# Nanobody edits against a DUF4174 domain-containing protein from Ekhidna sp.

Target sequence: MNPVNTHQWKERVLIVTASSPASIGYRRQERLLTKGKKGMKERNLVIYRLYIDHWLDPENQLMSIKDARAIYNAYAIDPDTFSVLLIGKDGSIKMRKDDIISTREIFQLIDSMPMRQQEMRRSKKPDQN

Starting nanobody (both chains numbered sequentially): QVQLVESGGGLVQAGGSLRLSCAASGFTFSRANVWWYRQAPGKEREWVAAIMGRSGIAWYADSVKGRFTISRDNAKNTVYLQMNSLKPEDTAVYYCNVEVPDRYGLIDDYWGQGTQVTVSA

Predicted structure:
């Protein structure tokens, strides 16, 4: 069972895969994500962090190896390489990159999607019954 | 309000030891990831050691493996960096960085003011 499926129609999911939390690429990626926290929250993003020897859900809780394998298998993630995946609210892969990515690039991709554009239109309505 | 207070820096001769502390208040420390960074004059800030939140797994830069040990005391909201066998190249300002994830995995991070470590030949 892929635990990422629990986010469908609620949150967008970033899956960051790295060898360790200390790897240079991961640290750079984490700094970029931290700088963009407000924009990520506005877009309903949650983050999974998968390392070779431990796996963290968005609440920073340790996941089982069974759950980690389900994620790796569902998205064809190579656990030995750095990667960033974006899963849309519909549960489909919207982006896969094997190098760091800026939050500007992530937001441009999300903001181009019809569901996000609909969300932005709804959030601008001043009064709703 | 989150506050970080670093302590334990100073002057020490090569081969000596120091223990740095990072004491935190204003959040649940046991879930936070804690990093020690250092920055020597004219150089980029570099990470040295880290201890991960709930897992407690520790990581070290190659330059300090076997000499430095990171540990945490969740009851005191404090992380320690034990630095043994110090070398002149360990001279730097050492910074505590605390990463506090929310329920979505979005991080607020906090930095201490830094504590000077000087290792004389």
């Amino acid at each position: 069972m892929n635990p990422v499926n629990t986010h469908q129609w609620k949150e967008r999911v970033l899956i960051v895969t790295a060898s360790s939390p200390a790897s240079i690429g991961y640290r750079r990626q984490e700094r970029l994500l931290t700088k963009g926290k407000k924009g990520m929250k506005e877009r309903n993003l949650v983050i999974y962090r998968l390392y070779i020897d431990h796996w963290l859900d968005p609440e920073n809780q340790l996941m089982s190896i069974k759950d980690a394998r389900a994620i790796y298998n569902a998205y064809a993630i190579d656990p030995d390489t750095f990667s960033v995946l974006l899963i849309g609210k519909d549960g489909s892969i919207k982006m896969r990159k094997d190098d760091i990515i800026s939050t500007r690039e992530i937001f441009q991709l999300i903001d181009s999607m019809p569901m996000r554009q609909q969300e932005m239109r709804r959030s601008k309505k001043p009064d709703q019954n | 309000q989150v506050q970080l207070v670093e302590s334990g820096g100073g002057l020490v001769q090569a081969g000596g030891s120091l223990r740095l502390s990072c004491a935190a208040s204003g959040f649940t420390f046991s879930r936070a990831n804690v990093w020690w960074y250092r920055q020597a004059p004219g150089k980029e800030r570099e990470w040295v050691a880290a201890i991960m939140g709930r897992s407690g797994i520790a990581w070290y830069a190659d330059s300090v493996k076997g000499r430095f040990t990171i540990s945490r005391d969740n009851a005191k909201n404090t992380v320690y960096l034990q630095m043994n066998s110090l070398k002149p190249e360990d001279t730097a300002v050492y910074y505590c960085n605390v990463e506090v994830p929310d329920r979505y995995g979005l991080i607020d991070d906090y930095w201490g003011q830094g504590t000077q470590v000087t290792v004389s030949a």

All structures and outcomes were computed, with each edit judged by a predicted interface score and none by experiment.

## Trial 1: Pro101Ile

The starting nanobody was the first reference. Its CDR3 residue Pro101, which rested against Asn60 in a target loop, became isoleucine. Predicted binding was greatly reduced, and no reliable pose emerged. Losing proline's backbone restraint may have unsettled CDR3 in this background.

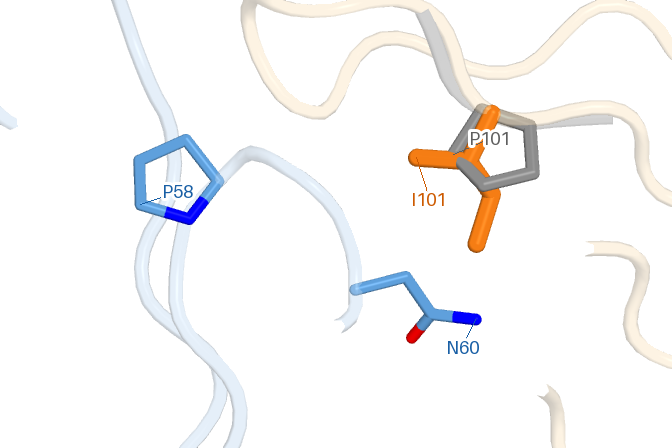
Pro101Ile near target Pro58 and Asn60, with the old side chain gray, the new one orange and target residues blue. Each close-up shows one of several predicted models, with close polar atoms joined by dashes; the text counts only contacts that most of the models share.

## Trial 2: Trp35Tyr and Gly105Asp

Trp35 in CDR1 lay against target Pro21, Ala22 and Arg27, while the backbone of Gly105 in CDR3 hydrogen-bonded to target Arg49 and Pro58. The double variant was far inferior by the score and could not be placed confidently. A smaller ring at 35 or crowding at 105 could have been responsible.

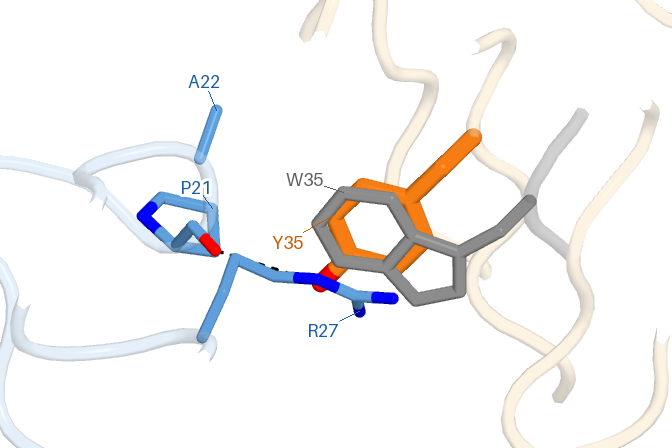
Trp35Tyr beside target Pro21, Ala22 and Arg27.

## Trial 3: Arg31Pro and Tyr104Ile

Arg31 in CDR1 made a backbone hydrogen bond to target Asn60. Tyr104 in CDR3 touched Val46 in a target strand and paired backbone to backbone with Ile47. Predicted binding was sharply reduced, leaving the pose uncertain. Proline may have distorted CDR1, or isoleucine may have replaced the aromatic ring poorly.

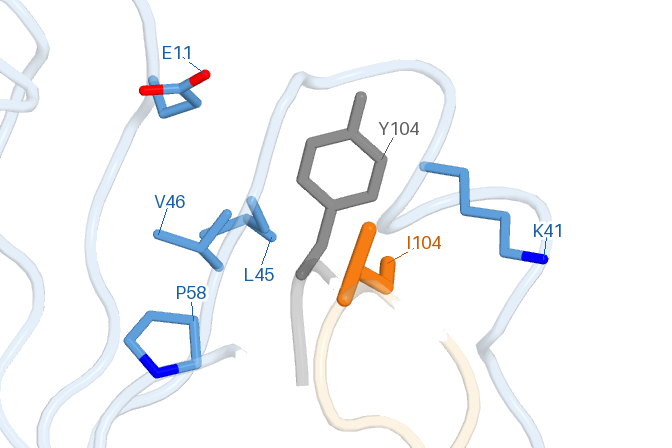
Tyr104Ile with target Lys41, Leu45, Val46 and Pro58.

## Trial 4: Asp108Gly

Asp108 in CDR3 packed against Lys37 on a target helix and formed a salt bridge with it. The glycine variant proved much inferior by the score, with no dependable pose. It probably suffered from losing the charge pair, and perhaps from a more flexible loop.

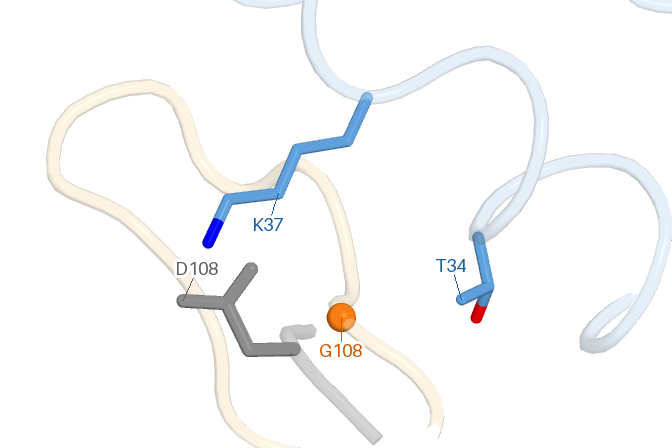
Asp108Gly, overlaid on the reference pose, near target Thr34 and Lys37.

## Trial 5: Pro101Ile and Leu106Phe

Pro101 touched target Asn60, and Leu106, also in CDR3, sat among target Lys37, Met40, Lys41 and Ile47. Predicted binding was improved, and this variant became the reference.

Ile101 still touched Asn60. Phe106 kept all of leucine's partners and also reached target Leu45, while binder Asp102, originally paired with Lys37, gained a salt bridge to Lys41. The larger ring probably filled the space between helix and strand more completely, including the nonpolar stems of the lysines. Comparison with trial 1 pointed to Phe106 as the helpful edit, although it was never tested alongside Pro101.

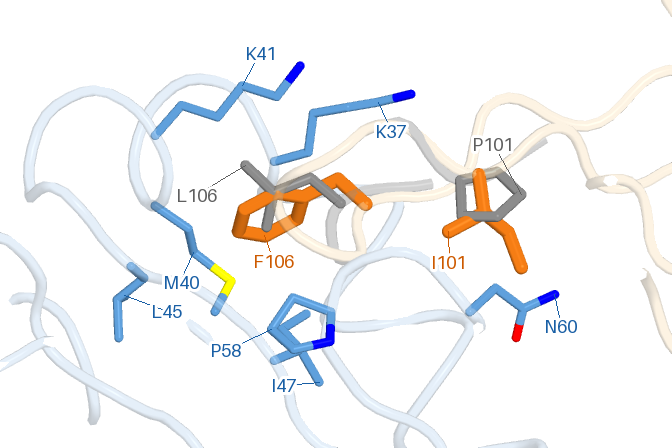
Leu106Phe and Pro101Ile among target Lys37, Met40, Lys41, Leu45, Ile47 and Asn60.

## Trial 6: Asp102Ala and Ile107Leu

In CDR3, Asp102 was paired with target Lys41, and Ile107 packed against target Glu30 with its backbone hydrogen-bonded to Lys37. Together the edits greatly reduced predicted binding, and the pose became unreliable. The lost salt bridge was a plausible cause, but the altered branching at 107 could have contributed.

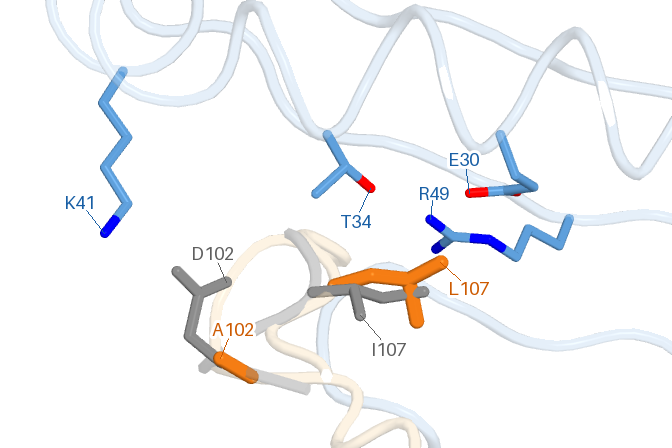
Ile107Leu and Asp102Ala near target Glu30, Thr34, Lys41 and Arg49.

## Trial 7: Ile101His

Histidine replaced Ile101, whose partner was target Asn60. Predicted binding was essentially unchanged, so the reference kept isoleucine. His101 made the same contact, suggesting that this site did not require a purely nonpolar side chain.

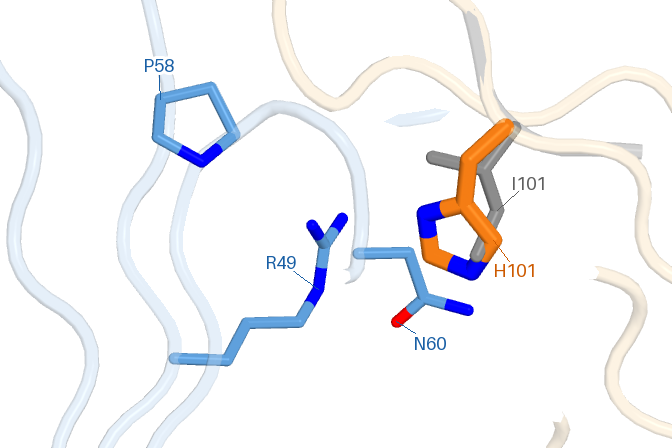
Ile101His beside target Arg49, Pro58 and Asn60.

## Trial 8: Glu99Gly and Asp102Lys

The CDR3 acids Glu99 and Asp102 formed salt bridges with target Arg27 and Lys41, respectively. The variant was far inferior by the score and lacked a credible pose. Removing one negative charge and reversing another probably suited these basic helical residues poorly, though the two effects could not be separated.

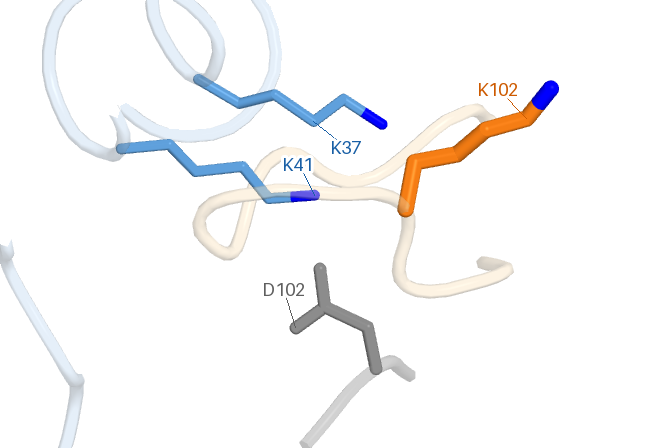
Asp102Lys, overlaid on the reference pose, near target Lys37 and Lys41.

## Trial 9: Gly105Ala

This edit added a methyl group to Gly105, whose backbone bonded to target Arg49 and Pro58. Predicted binding was severely reduced, with no trustworthy placement. Such a close backbone approach may have left no room for a side chain, or required a conformation that favors glycine. Either reading also fitted the aspartate variant in trial 2.

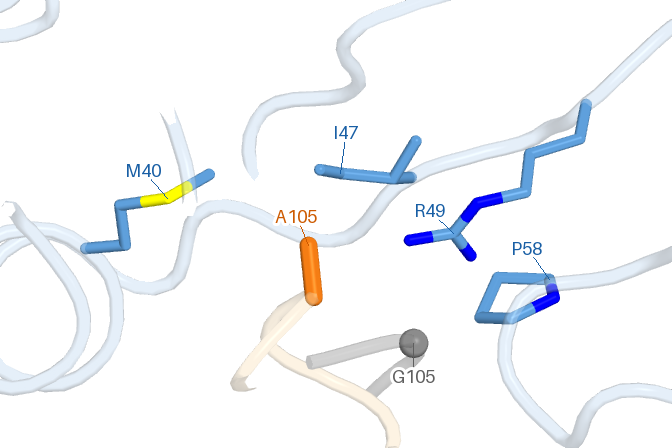
Gly105Ala among target Met40, Ile47, Arg49 and Pro58.

## Trial 10: Asp102Ser and Phe106Leu

Serine replaced Asp102, the partner of target Lys41, and leucine returned in place of Phe106, which touched target Lys37, Met40, Lys41, Leu45 and Ile47. The result was much inferior by the score, and its pose was uncertain. It both removed a charge and recreated the Ile101 and Leu106 combination of trial 1, so either edit might have sufficed.

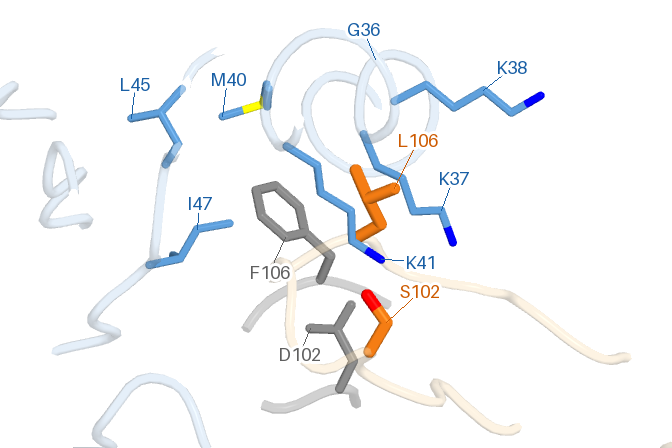
Phe106Leu and Asp102Ser, overlaid on the reference pose, with target Lys37, Met40, Lys41, Leu45 and Ile47.

## Trial 11: Asp102Tyr

Here Asp102, salt-bridged to target Lys41, was changed on its own. Predicted binding was greatly reduced, and no convincing pose was found. This implicated position 102 directly, probably through the lost charge, although tyrosine's bulk may also have mattered.

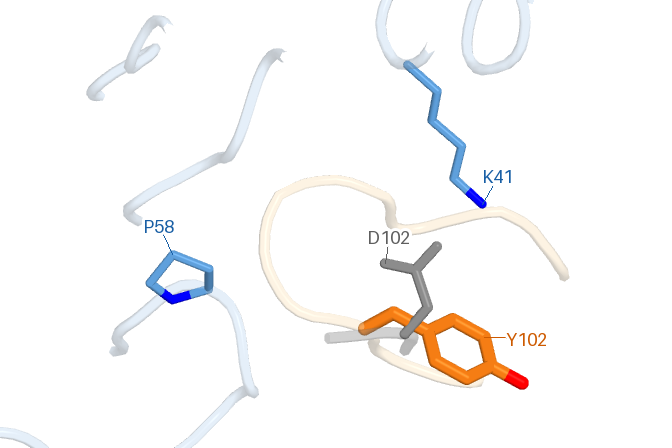
Asp102Tyr, overlaid on the reference pose, near target Lys41 and Pro58.

## Trial 12: Tyr104Trp

Tyr104, which touched target Val46 and paired with the Ile47 backbone, received a larger ring. The variant was comparable to the reference by the score and was not carried forward. Trp104 preserved both interactions, so either aromatic residue appeared adequate along this strand.

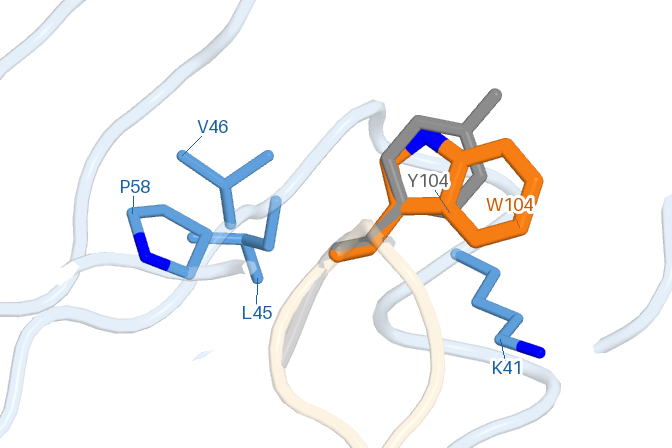
Tyr104Trp beside target Lys41, Leu45, Val46 and Pro58.

## Trial 13: Trp35Gln and Asp102Lys

Trp35 covered target Pro21, Ala22 and Arg27, and Asp102 paired with target Lys41. Replacing both reduced predicted binding heavily and left no reliable pose. Glutamine offered less nonpolar surface and lysine may have repelled Lys41, but their individual effects were unresolved.

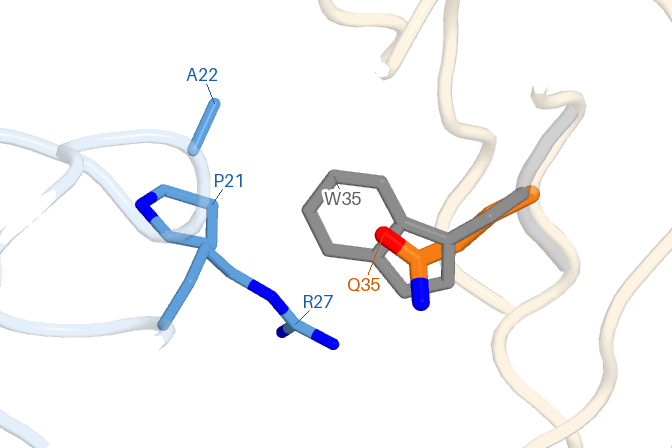
Trp35Gln, overlaid on the reference pose, near target Pro21, Ala22 and Arg27.

## Trial 14: Arg103Ser and Tyr104Arg

In CDR3, Arg103 lay against target Glu59, and Tyr104 engaged target Val46 and Ile47. This pair was far inferior by the score and could not be positioned with confidence. As in trial 3, the aromatic ring at 104 was lost, but the accompanying edit again prevented a firm attribution.

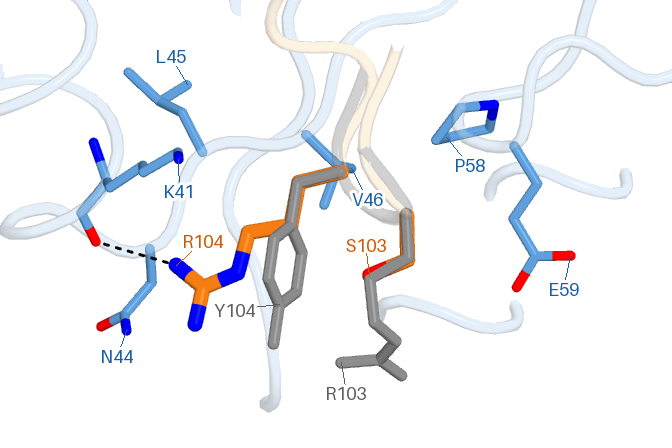
Tyr104Arg and Arg103Ser near target Lys41, Leu45, Val46, Pro58 and Glu59.

## Trial 15: Ile101Glu

Glutamate replaced Ile101 next to target Asn60. Predicted binding was sharply reduced, and the pose was doubtful. Since histidine had been tolerated, the negative charge was a likelier problem than polarity itself, perhaps because target Glu59 lay nearby.

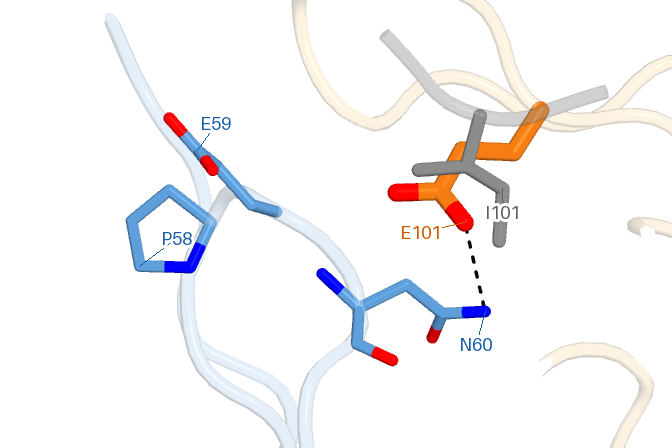
Ile101Glu beside target Pro58, Glu59 and Asn60.

## Trial 16: Ile57Leu

Ile57 in CDR2 rested against His54 in a target strand. With leucine, the design was superior by the score and became the new reference.

Leu57 still touched His54, and the contact changes lay elsewhere. Binder Arg54 gained packing against target Leu56 and Asn60 and a hydrogen bond to the Asn60 backbone. Binder Asn33 lost its hydrogen bond to Asn60, and binder Arg103 no longer touched Glu59. Moving the side-chain branch away from the backbone may have let CDR2 settle more favorably.

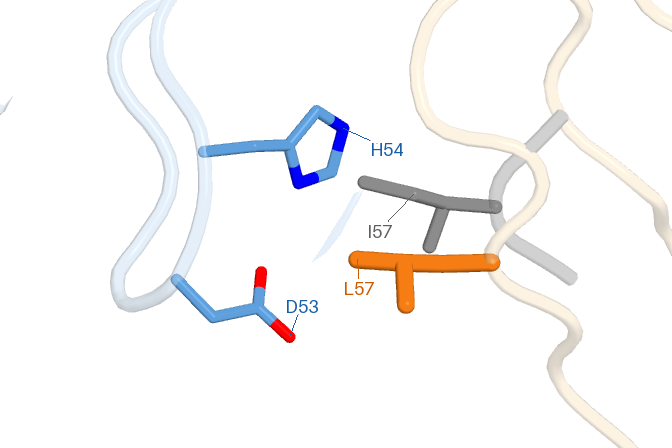
Ile57Leu beside target Asp53 and His54.

## Trial 17: Asp102Tyr and Ile107Met

Asp102 paired with target Lys41, while Ile107 touched target Glu30 and made a backbone hydrogen bond to Lys37. Predicted binding was greatly reduced, and neither edit was kept.

Met107 preserved both interactions, and binder Tyr104 gained a backbone hydrogen bond to target Pro58. Tyr102, however, lost the salt bridge and only grazed Pro58. Together with trial 11, this suggested that position 102 was the main cause.

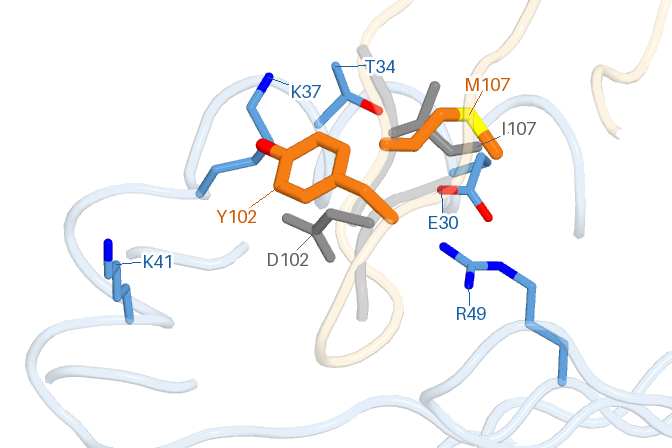
Ile107Met and Asp102Tyr near target Glu30, Thr34, Lys37, Lys41 and Arg49.

## The final design and what the target favors

The best design came from trial 16 and carried Ile57Leu, Pro101Ile and Leu106Phe. It was far superior to the start by the score, although its predicted interface was only moderately confident.

Final sequence: QVQLVESGGGLVQAGGSLRLSCAASGFTFSRANVWWYRQAPGKEREWVAAIMGRSGLAWYADSVKGRFTISRDNAKNTVYLQMNSLKPEDTAVYYCNVEVIDRYGFIDDYWGQGTQVTVSA

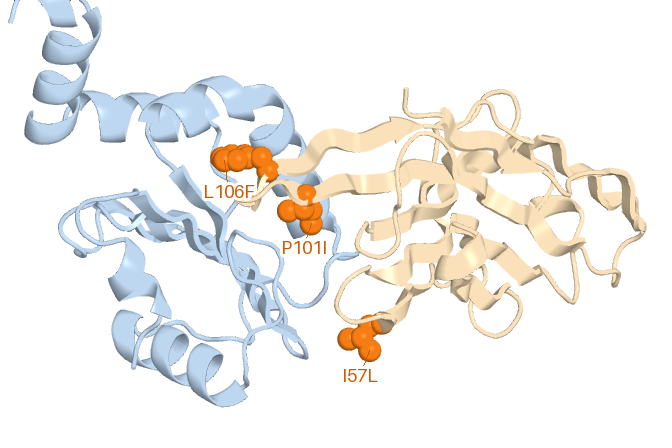
The final complex, with the target pale blue, the binder pale orange and side chains differing from the start as orange spheres.

The predictions favored a CDR3 combining acidic side chains, aromatic packing and close backbone contact. Binder Glu99, Asp102 and Asp108 met target Arg27, Lys41 and Lys37, respectively, with single edits supporting the latter two. Phenylalanine was preferred at binder position 106, between the target's helix and strand. Tyrosine or tryptophan served at 104 against target Val46, and glycine was favored at 105. With Phe106 present, position 101 accepted isoleucine or histidine.

Outside CDR3, the predictions favored leucine at binder position 57, against target His54. Binder Trp35, Trp47, Met52 and Trp59 covered the target loop around Pro21 and Ala22, suggesting a preference for large nonpolar side chains, though none was tested alone.

The predictions argued against removing the acids at 102 or 108, adding a side chain at 105, placing glutamate at 101, or combining Ile101 with Leu106. Replacing Trp35 or Glu99, or making 104 nonaromatic, was disfavored less conclusively, because those edits always came with another.